# Antibody Fv design against a DUF930 domain-containing protein

The target is a DUF930 domain-containing protein from Hyphomicrobiales.

Target sequence: MEPNTRLEQICDFEAMKRIKQDTGKFADRAKSDITVRPQHKGHTLTVNGGAFRADGRWFELSFVCKGTPDHLHVTAFKYKIGKQIPQTKWSELGLWR

Starting Fv, with each chain numbered sequentially: VH: QVQLVQSGAEVKKPGSSVKVSCKASGGTYGGYRLSWVRQAPGQGLEWMGWINTNSGITNYAQKFQGRVIITADESSNTAYMELNSLKSEDTAVYYCAKTDIDGWYSDDDDSQDENEIWGQGTMVTVSS VL: DIVLTQTPLSLPVSLGDQASISCRSSQSLLRDDGDTYLHWYLQKPGQSPKLLIYKVSNRVSGVPDRFSGSGSGTDFTLKISRVEAEDLGVYFCSQTYHGYMQTFGAGTKLELK

A model of the two together, with the target as the first chain:
């Protein structure tokens, strides 16, 4: 798997894990590229245009995620949950129920 | 510098509802957890639930699930706790408290926001 | 739910005494991030609760160093080395292990003999 793709996947999983731990909500999808392309610098991924789905609703998500050099493990992670994304915008953003 | 100011005391009959407000002033409101905690006279503290004031995501204690509704209105910097089907054992002081947000642990930008801030409390008396 | 058991429920003291308050959790409060999510609050008479110590031993800014917290796993202690009049009130331990919920101990009233 391409290394940047691998980092995005492990960071998305980390986001869903942290959201479940901190809010008790089952985030069953996370997407890092909804409105702003993810930014890779070395082993650090910055996401400012992401989203996650929980209970059939989508929410804005931003995070900074750092991985090991092999991009197999997350070493640092912080995130912020933004506003709920109106269903009227889902099709435009490639989001689904 | 942020202060939480709650609405005034209320006297309610059993079976009715109460809605307590919590207004943030003197600082920024959005992006925090706002929690509700109550204290019956002479008793301990009982956590009721919280809201993320930006996302609207809530979590309620099991005891209050189905009876409590916590909301936030960002335009007025005010959160609300509504408790339905009141009983005499709901007589208590109800507090709101601003706590730090989910997943936010930045060592370079939270020195003043590490302090938890509580409202002054709202006495709700339920009696026939 | 995670139950916190405080002892004693009432602690009579004289000013200048050392005070010690115990909190025991029904399960470990150590999370996989290496932190232990046990906190201490003081509620002075007629006031809202105030956070004193977070994550076992960290004093909130402005809390005097006569307050110290210790413990691990399930057993925790708050100590006051020399009780002053402004320390009187009810002390609560609290936990946020899951992050999405909170529970409190029953409280310990620190009062004059």
């Amino acid at each position: 798997m391409e290394p940047n793709t691998r980092l995005e996947q492990i960071c998305d999983f980390e986001a869903m894990k942290r959201i479940k731990q901190d809010t008790g909500k089952f985030a069953d999808r996370a997407k890092s590229d909804i409105t702003v392309r993810p930014q890779h610098k070395g082993h650090t991924l910055t996401v400012n245009g992401g989203a996650f789905r929980a209970d059939g609703r989508w929410f804005e998500l931003s995070f900074v995620c750092k991985g090991t050099p092999d991009h197999l493990h997350v070493t640092a992670f912080k995130y912020k949950i933004g506003k709920q994304i109106p269903q009227t915008k889902w099709s435009e953003l490639g989001l689904w129920r | 510098q942020v202060q939480l100011v709650q609405s005034g005391a209320e006297v309610k009959k059993p079976g009715s509802s109460v809605k307590v407000s919590c207004k943030a002033s003197g600082g920024t409101y959005g992006g925090y957890r706002l929690s509700w905690v109550r204290q019956a006279p002479g008793q301990g503290l009982e956590w009721m639930g919280w809201i993320n004031t930006n996302s609207g995501i809530t979590n309620y204690a099991q005891k209050f699930q189905g009876r409590v509704i916590i909301t936030a209105d960002e335009s007025s910097n005010t959160a609300y706790m509504e408790l339905n089907s009141l009983k005499s054992e709901d007589t208590a002081v109800y507090y709101c408290a601003k706590t730090d947000i989910d997943g936010w642990y930045s060592d370079d930008d939270d020195s003043q926001d590490e302090n938890e801030i509580w409202g002054q409390g709202t006495m709700v008396t339920v009696s026939s | 739910d995670i139950v916190l058991t405080q002892t004693p429920l009432s602690l009579p003291v004289s000013l200048g005494d050392q005070a010690s308050i115990s909190c025991r959790s029904s399960q470990s409060l150590l999370r996989d991030d290496g932190d232990t999510y046990l906190h201490w609050y003081l509620q002075k008479p007629g006031q809202s609760p105030k956070l004193l110590i977070y994550k076992v031993s960290n004093r909130v800014s402005g809390v005097p160093d006569r307050f110290s917290g210790s413990g691990s796993g399930t057993d925790f202690t708050l100590k006051i080395s020399r009780v002053e009049a402004e320390d009187l009130g009810v002390y609560f331990c609290s936990q946020t292990y899951h992050g999405y919920m909170q529970t409190f101990g029953a409280g310990t009233k620190l009062e004059l003999k």

All structures and binding effects here are computed predictions that experiments would have to confirm.

## Step 1: heavy G103E, heavy D113Y, light H98E

These edits together score above the starting design and become the running best. In CDR-H3, heavy Gly103 only grazes the target, whereas Glu103 lies against target Lys80 and forms a salt bridge with it. Heavy position 113 has no steady contact before or after, and light position 98 stays at the fringe, near target Gln21. The new charge pair is a plausible contributor, but no edit is isolated.

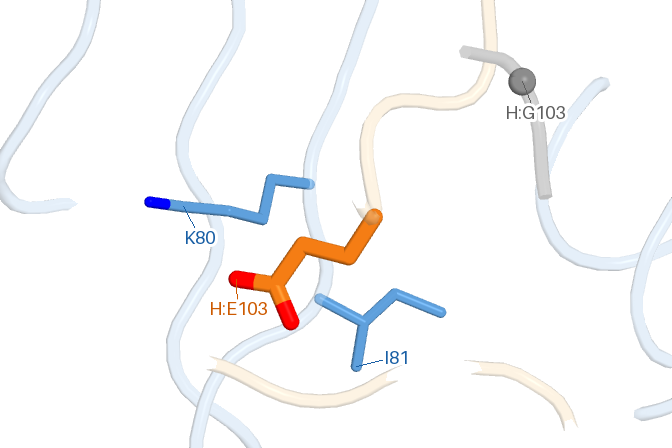
Heavy G103E near target Lys80 and Ile81, with the old side chain in gray, the new one in orange and target residues in blue. Only one of the repeated predictions is pictured each time, with dashes for its possible hydrogen bonds; the discussion ignores those that don't recur across predictions.

## Step 2: heavy R33K, heavy T58R, light Y100L

Predicted affinity falls sharply, and the edits are dropped. Heavy Arg33 in CDR-H1 hydrogen-bonds to the backbone of target Asp22, a link the shorter lysine does not keep. Heavy Arg58 retains its backbone bond to target Lys25. In CDR-L3, light Tyr100 rests on target Thr23 and Gly24, while leucine meets Asp22 instead. Either lost interaction could matter.

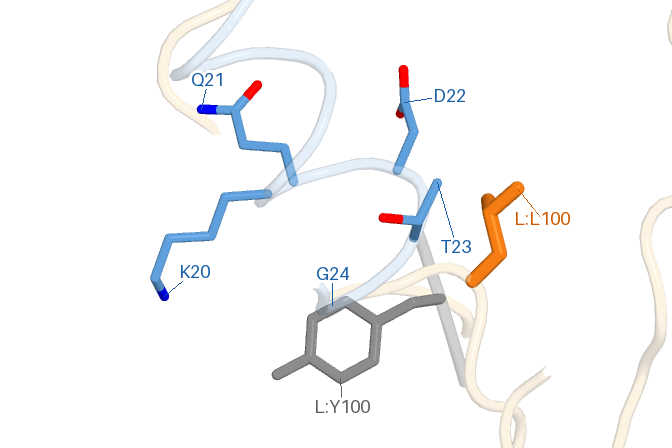
Light Y100L beside target Asp22, Thr23 and Gly24.

## Step 3: heavy G31P, heavy W104Y, heavy Y105G

The variant scores level with the running best and is not kept. Heavy Tyr104 gives up the tryptophan's contacts with target Ser62, Lys78 and Lys80 and takes over the role of Tyr105, touching target Asp22, Tyr79 and Ile81 and bonding backbone to backbone with Tyr79. This handover may offset the missing ring at 105 and the lost salt bridges to target Lys80 and Arg18. Heavy position 31 has no steady contact in either form.

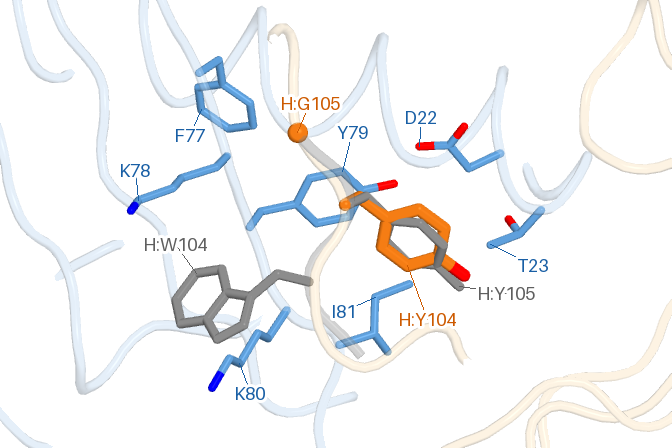
Heavy W104Y and Y105G near target Asp22, Tyr79 and Ile81.

## Step 4: heavy Y105I

Predicted affinity is essentially unchanged, so heavy Tyr105 stays. Isoleucine loses the contacts with target Asp22 and Ile81 but still touches Tyr79 and keeps the backbone hydrogen bond to it. That bond needs no particular side chain, which may explain the tolerance.

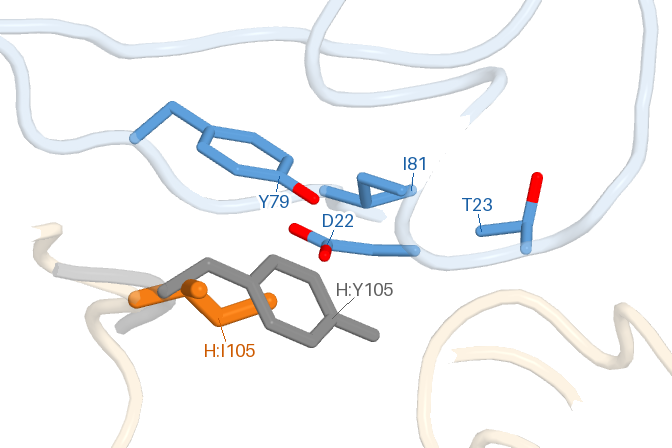
Heavy Y105I near target Asp22, Tyr79 and Ile81.

## Step 5: light Y100L

On its own, this edit scores far below the running best and is discarded. Light Tyr100 covers target Thr23 and Gly24, where a helix gives way to a loop. The leucine variant cannot be placed reliably, so its contacts offer no explanation. This edit alone could account for the fall in step 2.

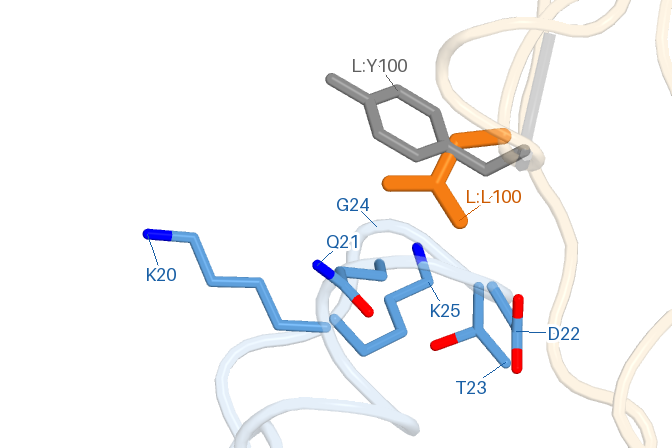
Light Y100L, laid onto the earlier pose, near target Asp22, Thr23 and Gly24.

## Step 6: heavy S106D

Predicted affinity rises, and the edit joins the running best. Heavy Ser106 only skims target Arg18, Phe77 and Lys78, whereas aspartate settles against Lys78. A negative charge probably suits this basic patch, although no salt bridge from Asp106 appears at this stage.

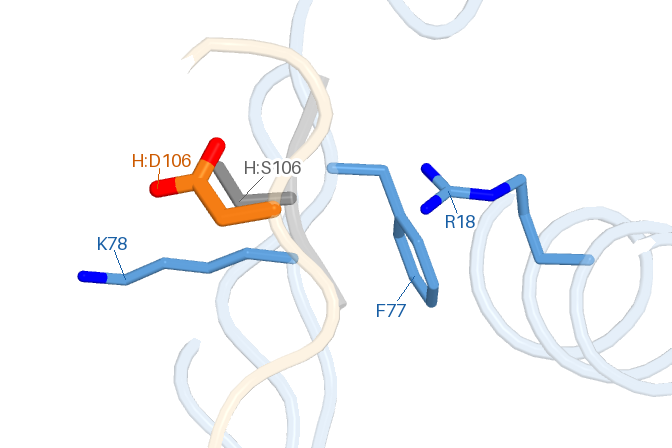
Heavy S106D near target Arg18, Phe77 and Lys78.

## Step 7: heavy W104Y, light Y100R

The pair underperforms the running best in silico and is set aside. Heavy Trp104 spans target Ser62, Lys78, Tyr79 and Lys80, but tyrosine keeps only Lys78. Light Arg100 leaves target Thr23 and Gly24 for a salt bridge with Asp22, while heavy Arg33 loses its bond to the Asp22 backbone. The losses seem to outweigh this and other new charge pairs.

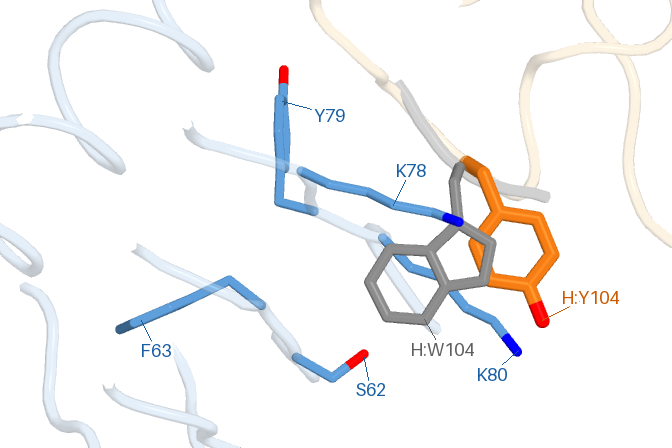
Heavy W104Y near target Ser62, Lys78, Tyr79 and Lys80.

## Step 8: heavy W104Y

This edit alone scores below the running best and is not retained. Of the tryptophan's broad footprint, only the contact with target Tyr79 remains, and heavy Glu103 no longer lies against target Lys80. The smaller ring appears to cover the strand less well in this context, so step 7 need not reflect a cost from light Arg100.

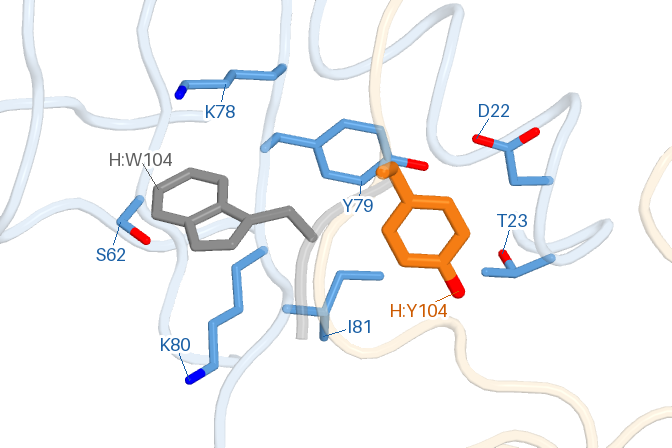
Heavy W104Y near target Ser62 and the Lys78 to Ile81 stretch.

## Step 9: heavy W104Y, heavy Y105W, light Y100F

Predicted affinity falls, leaving the running best unchanged. Heavy Tyr104 touches only target Lys78. The bulkier Trp105 moves to target Val64, Lys66, Ala76 and Phe77, abandoning the backbone bond to Tyr79, and CDR-H3 loses its salt bridges to target Lys80 and Arg18. Light Phe100 preserves the contacts with target Thr23 and Gly24, which points toward the heavy loop without proving it responsible.

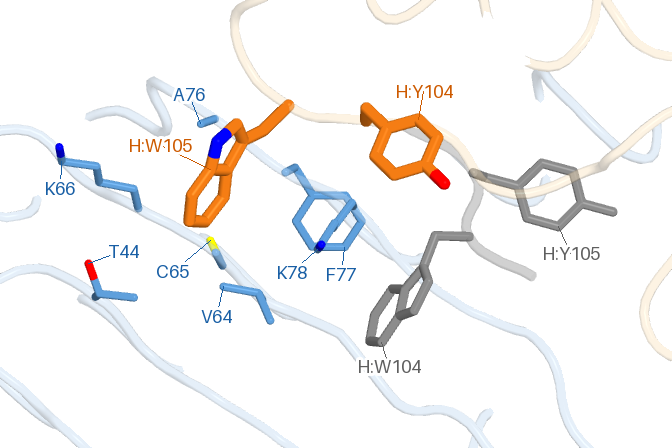
Heavy Y105W and W104Y near target Val64, Lys66, Phe77 and Lys78.

## Step 10: heavy N52L, heavy I101T, heavy W104Y

This combination outperforms the running best in silico and replaces it. In CDR-H2, heavy Leu52 brushes target Thr23 and Ile81, where asparagine had no steady contact. Heavy position 101 remains without one, and Tyr104 again keeps only target Lys78.

Elsewhere, light Arg31 gains a hydrogen bond to target Gln21 and a salt bridge to Asp22, and light Glu98 pairs with target Lys20, although heavy Glu103 loses its bridge to Lys80. Since W104Y alone lowers predicted affinity, the gain presumably depends on one or both companion edits, whose own contacts do little to explain it.

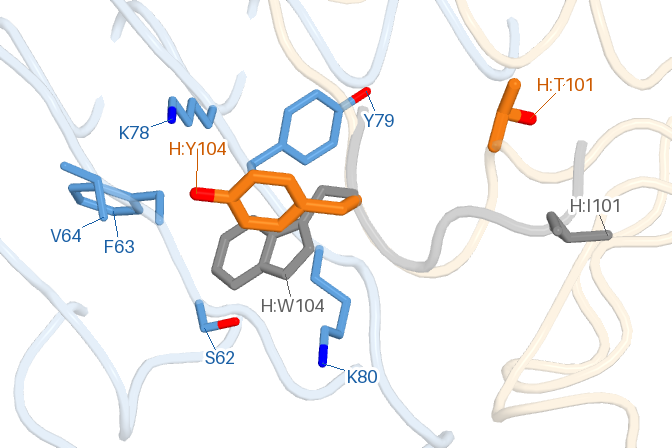
Heavy W104Y and I101T, with target Ser62, Lys78, Tyr79 and Lys80.

## Step 11: heavy Y104H

Histidine scores below the running best, so heavy Tyr104 stays. The smaller ring hardly reaches target Lys78. Heavy Tyr105 also loses its contact and backbone bond with target Tyr79, and heavy Asp107 its salt bridge to target Arg18. Position 104 thus seems to influence how the whole loop sits.

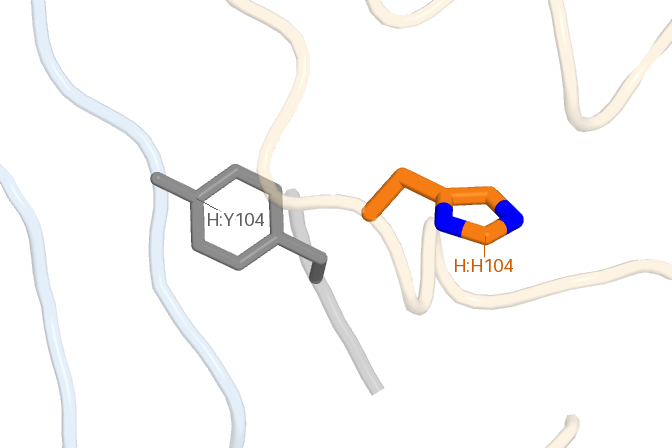
Heavy Y104H, with no target residue close enough to be drawn.

## Step 12: heavy L52F, heavy Y105F, light G99E

Predicted affinity falls, and none of the edits is kept. Heavy Phe52 gains firmer contact with target Thr23, and Phe105 preserves the tyrosine's interactions while adding target Ile81. Light Glu99 keeps the glycine's backbone bond to target Gln21 but brings a negative charge close to Asp22. Light Arg31 and Glu98 lose their links to target Gln21 and Lys20, respectively. Repulsion is a likely, though unisolated, cause.

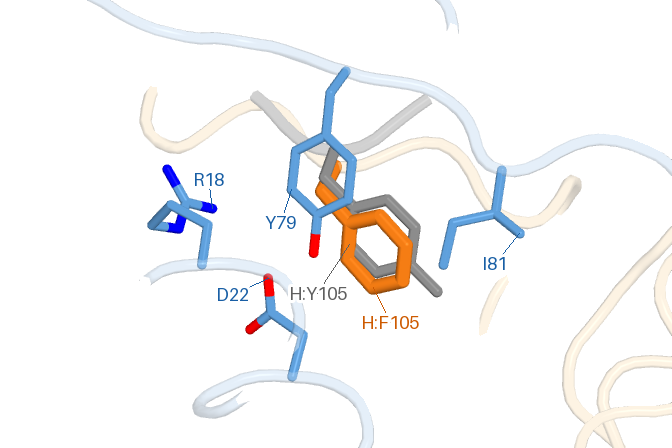
Heavy Y105F near target Asp22, Tyr79 and Ile81.

## Step 13: heavy E103I

The variant scores about the same as the running best, which keeps heavy Glu103. Both side chains only graze target Tyr79 and Lys80. With the salt bridge already absent since step 10, there is apparently little to lose by removing the charge.

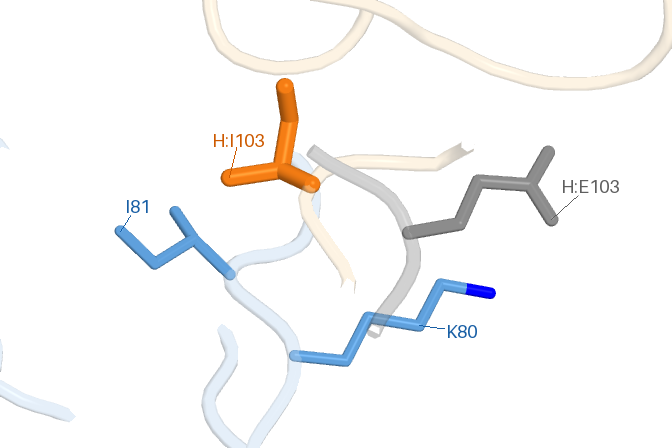
Heavy E103I near target Lys80 and Ile81.

## Step 14: heavy I57F, heavy Y104V, light Y100V

These edits underperform by a wide margin in silico and are dropped. Heavy Phe57 adds target Phe52 to the isoleucine's contacts with Lys25 and Phe59, and Val104 still touches target Lys78. Light Val100 shifts from target Asp22 to Thr23 and Gly24, while links to target Lys20, Gln21 and Lys83 are lost elsewhere. The result echoes step 5 and suggests that aliphatic residues suit light position 100 poorly, though the heavy edits may contribute.

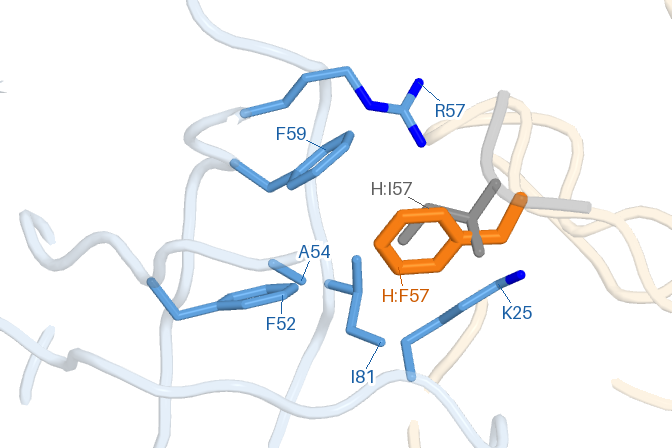
Heavy I57F near target Lys25, Phe52 and Phe59.

## Step 15: heavy I57M

Predicted affinity holds steady, and heavy Ile57 is retained. The flexible methionine keeps target Lys25 and Phe59 and also reaches Thr23 and Phe52, while heavy Glu103 regains its salt bridge to target Lys80. The extra contacts bring no clear benefit, suggesting that isoleucine already serves this partly aromatic patch adequately.

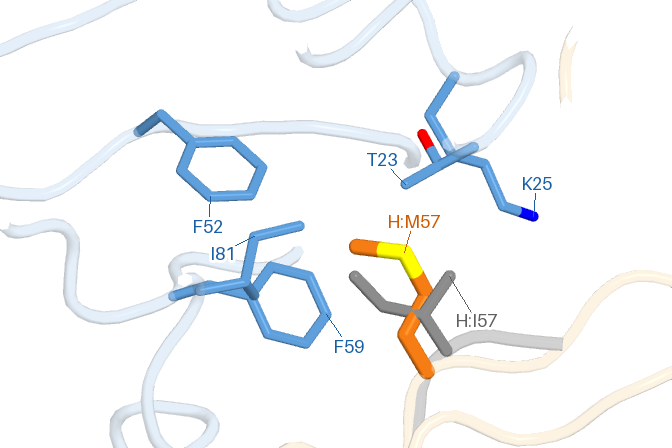
Heavy I57M near target Thr23, Lys25, Phe52 and Phe59.

## Step 16: heavy Y105G, light Y100R

The pair scores above the running best and is carried forward. As in step 3, heavy Gly105 makes only slight contact, and Tyr104 inherits both the contact with target Asp22 and the backbone bond to Tyr79. Light Arg100 touches Asp22, as the tyrosine did, and adds a salt bridge. Heavy Asp102 gains contact with target Lys80, while Asp107 loses its bridge to Arg18. The shifted loop and the new charge pair may both help, but their shares are not separated.

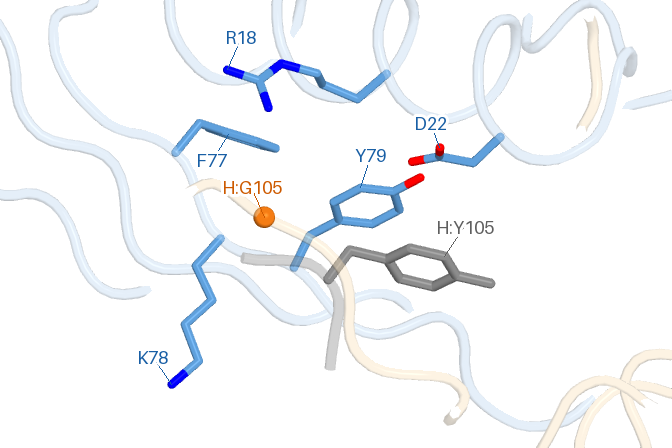
Heavy Y105G near target Arg18, Phe77, Lys78 and Tyr79.

## Final design and target preferences

The step 16 design is the overall best, with a confidently modelled interface and predicted affinity far above the start. It carries heavy N52L, I101T, G103E, W104Y, Y105G, S106D and D113Y, plus light H98E and Y100R.

Final sequence: VH: QVQLVQSGAEVKKPGSSVKVSCKASGGTYGGYRLSWVRQAPGQGLEWMGWILTNSGITNYAQKFQGRVIITADESSNTAYMELNSLKSEDTAVYYCAKTDTDEYGDDDDDSQYENEIWGQGTMVTVSS VL: DIVLTQTPLSLPVSLGDQASISCRSSQSLLRDDGDTYLHWYLQKPGQSPKLLIYKVSNRVSGVPDRFSGSGSGTDFTLKISRVEAEDLGVYFCSQTYEGRMQTFGAGTKLELK

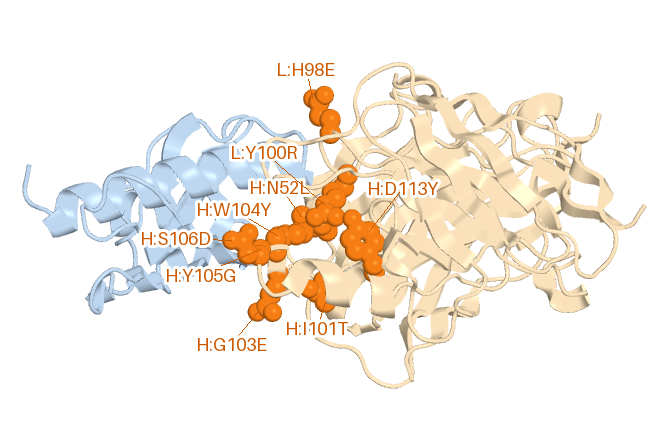
The final complex, with the target in pale blue, the binder in pale orange and side chains that differ from the start as orange spheres.

Along the target helix, the predictions favor complementary charges: light Arg31 and Arg100 at Asp22, light Asp32 at Lys17, and light Glu98 at Lys20. Heavy Arg33 and light Gly99 add hydrogen bonds to the helix backbone.

Along the target strand, they favor an acidic CDR-H3 that pairs through its backbone. Heavy Asp102, Tyr104 and Asp106 bond to target Ile81, Tyr79 and Phe77, respectively, while Asp106 and Asp108 form salt bridges with target Arg18 and Lys78. A large aromatic suits heavy position 104, with tyrosine taking over the Tyr79 pairing when glycine follows it. In CDR-H2, a hydrophobic residue such as isoleucine or methionine at heavy 57 covers target Lys25 and Phe59.

The predictions disfavor leucine at light 100, histidine at heavy 104, and replacing heavy Trp104 with tyrosine without supporting edits. On weaker evidence from combined edits, they also disfavor valine at light 100, an acid at light 99, lysine at heavy 33 and tryptophan at heavy 105.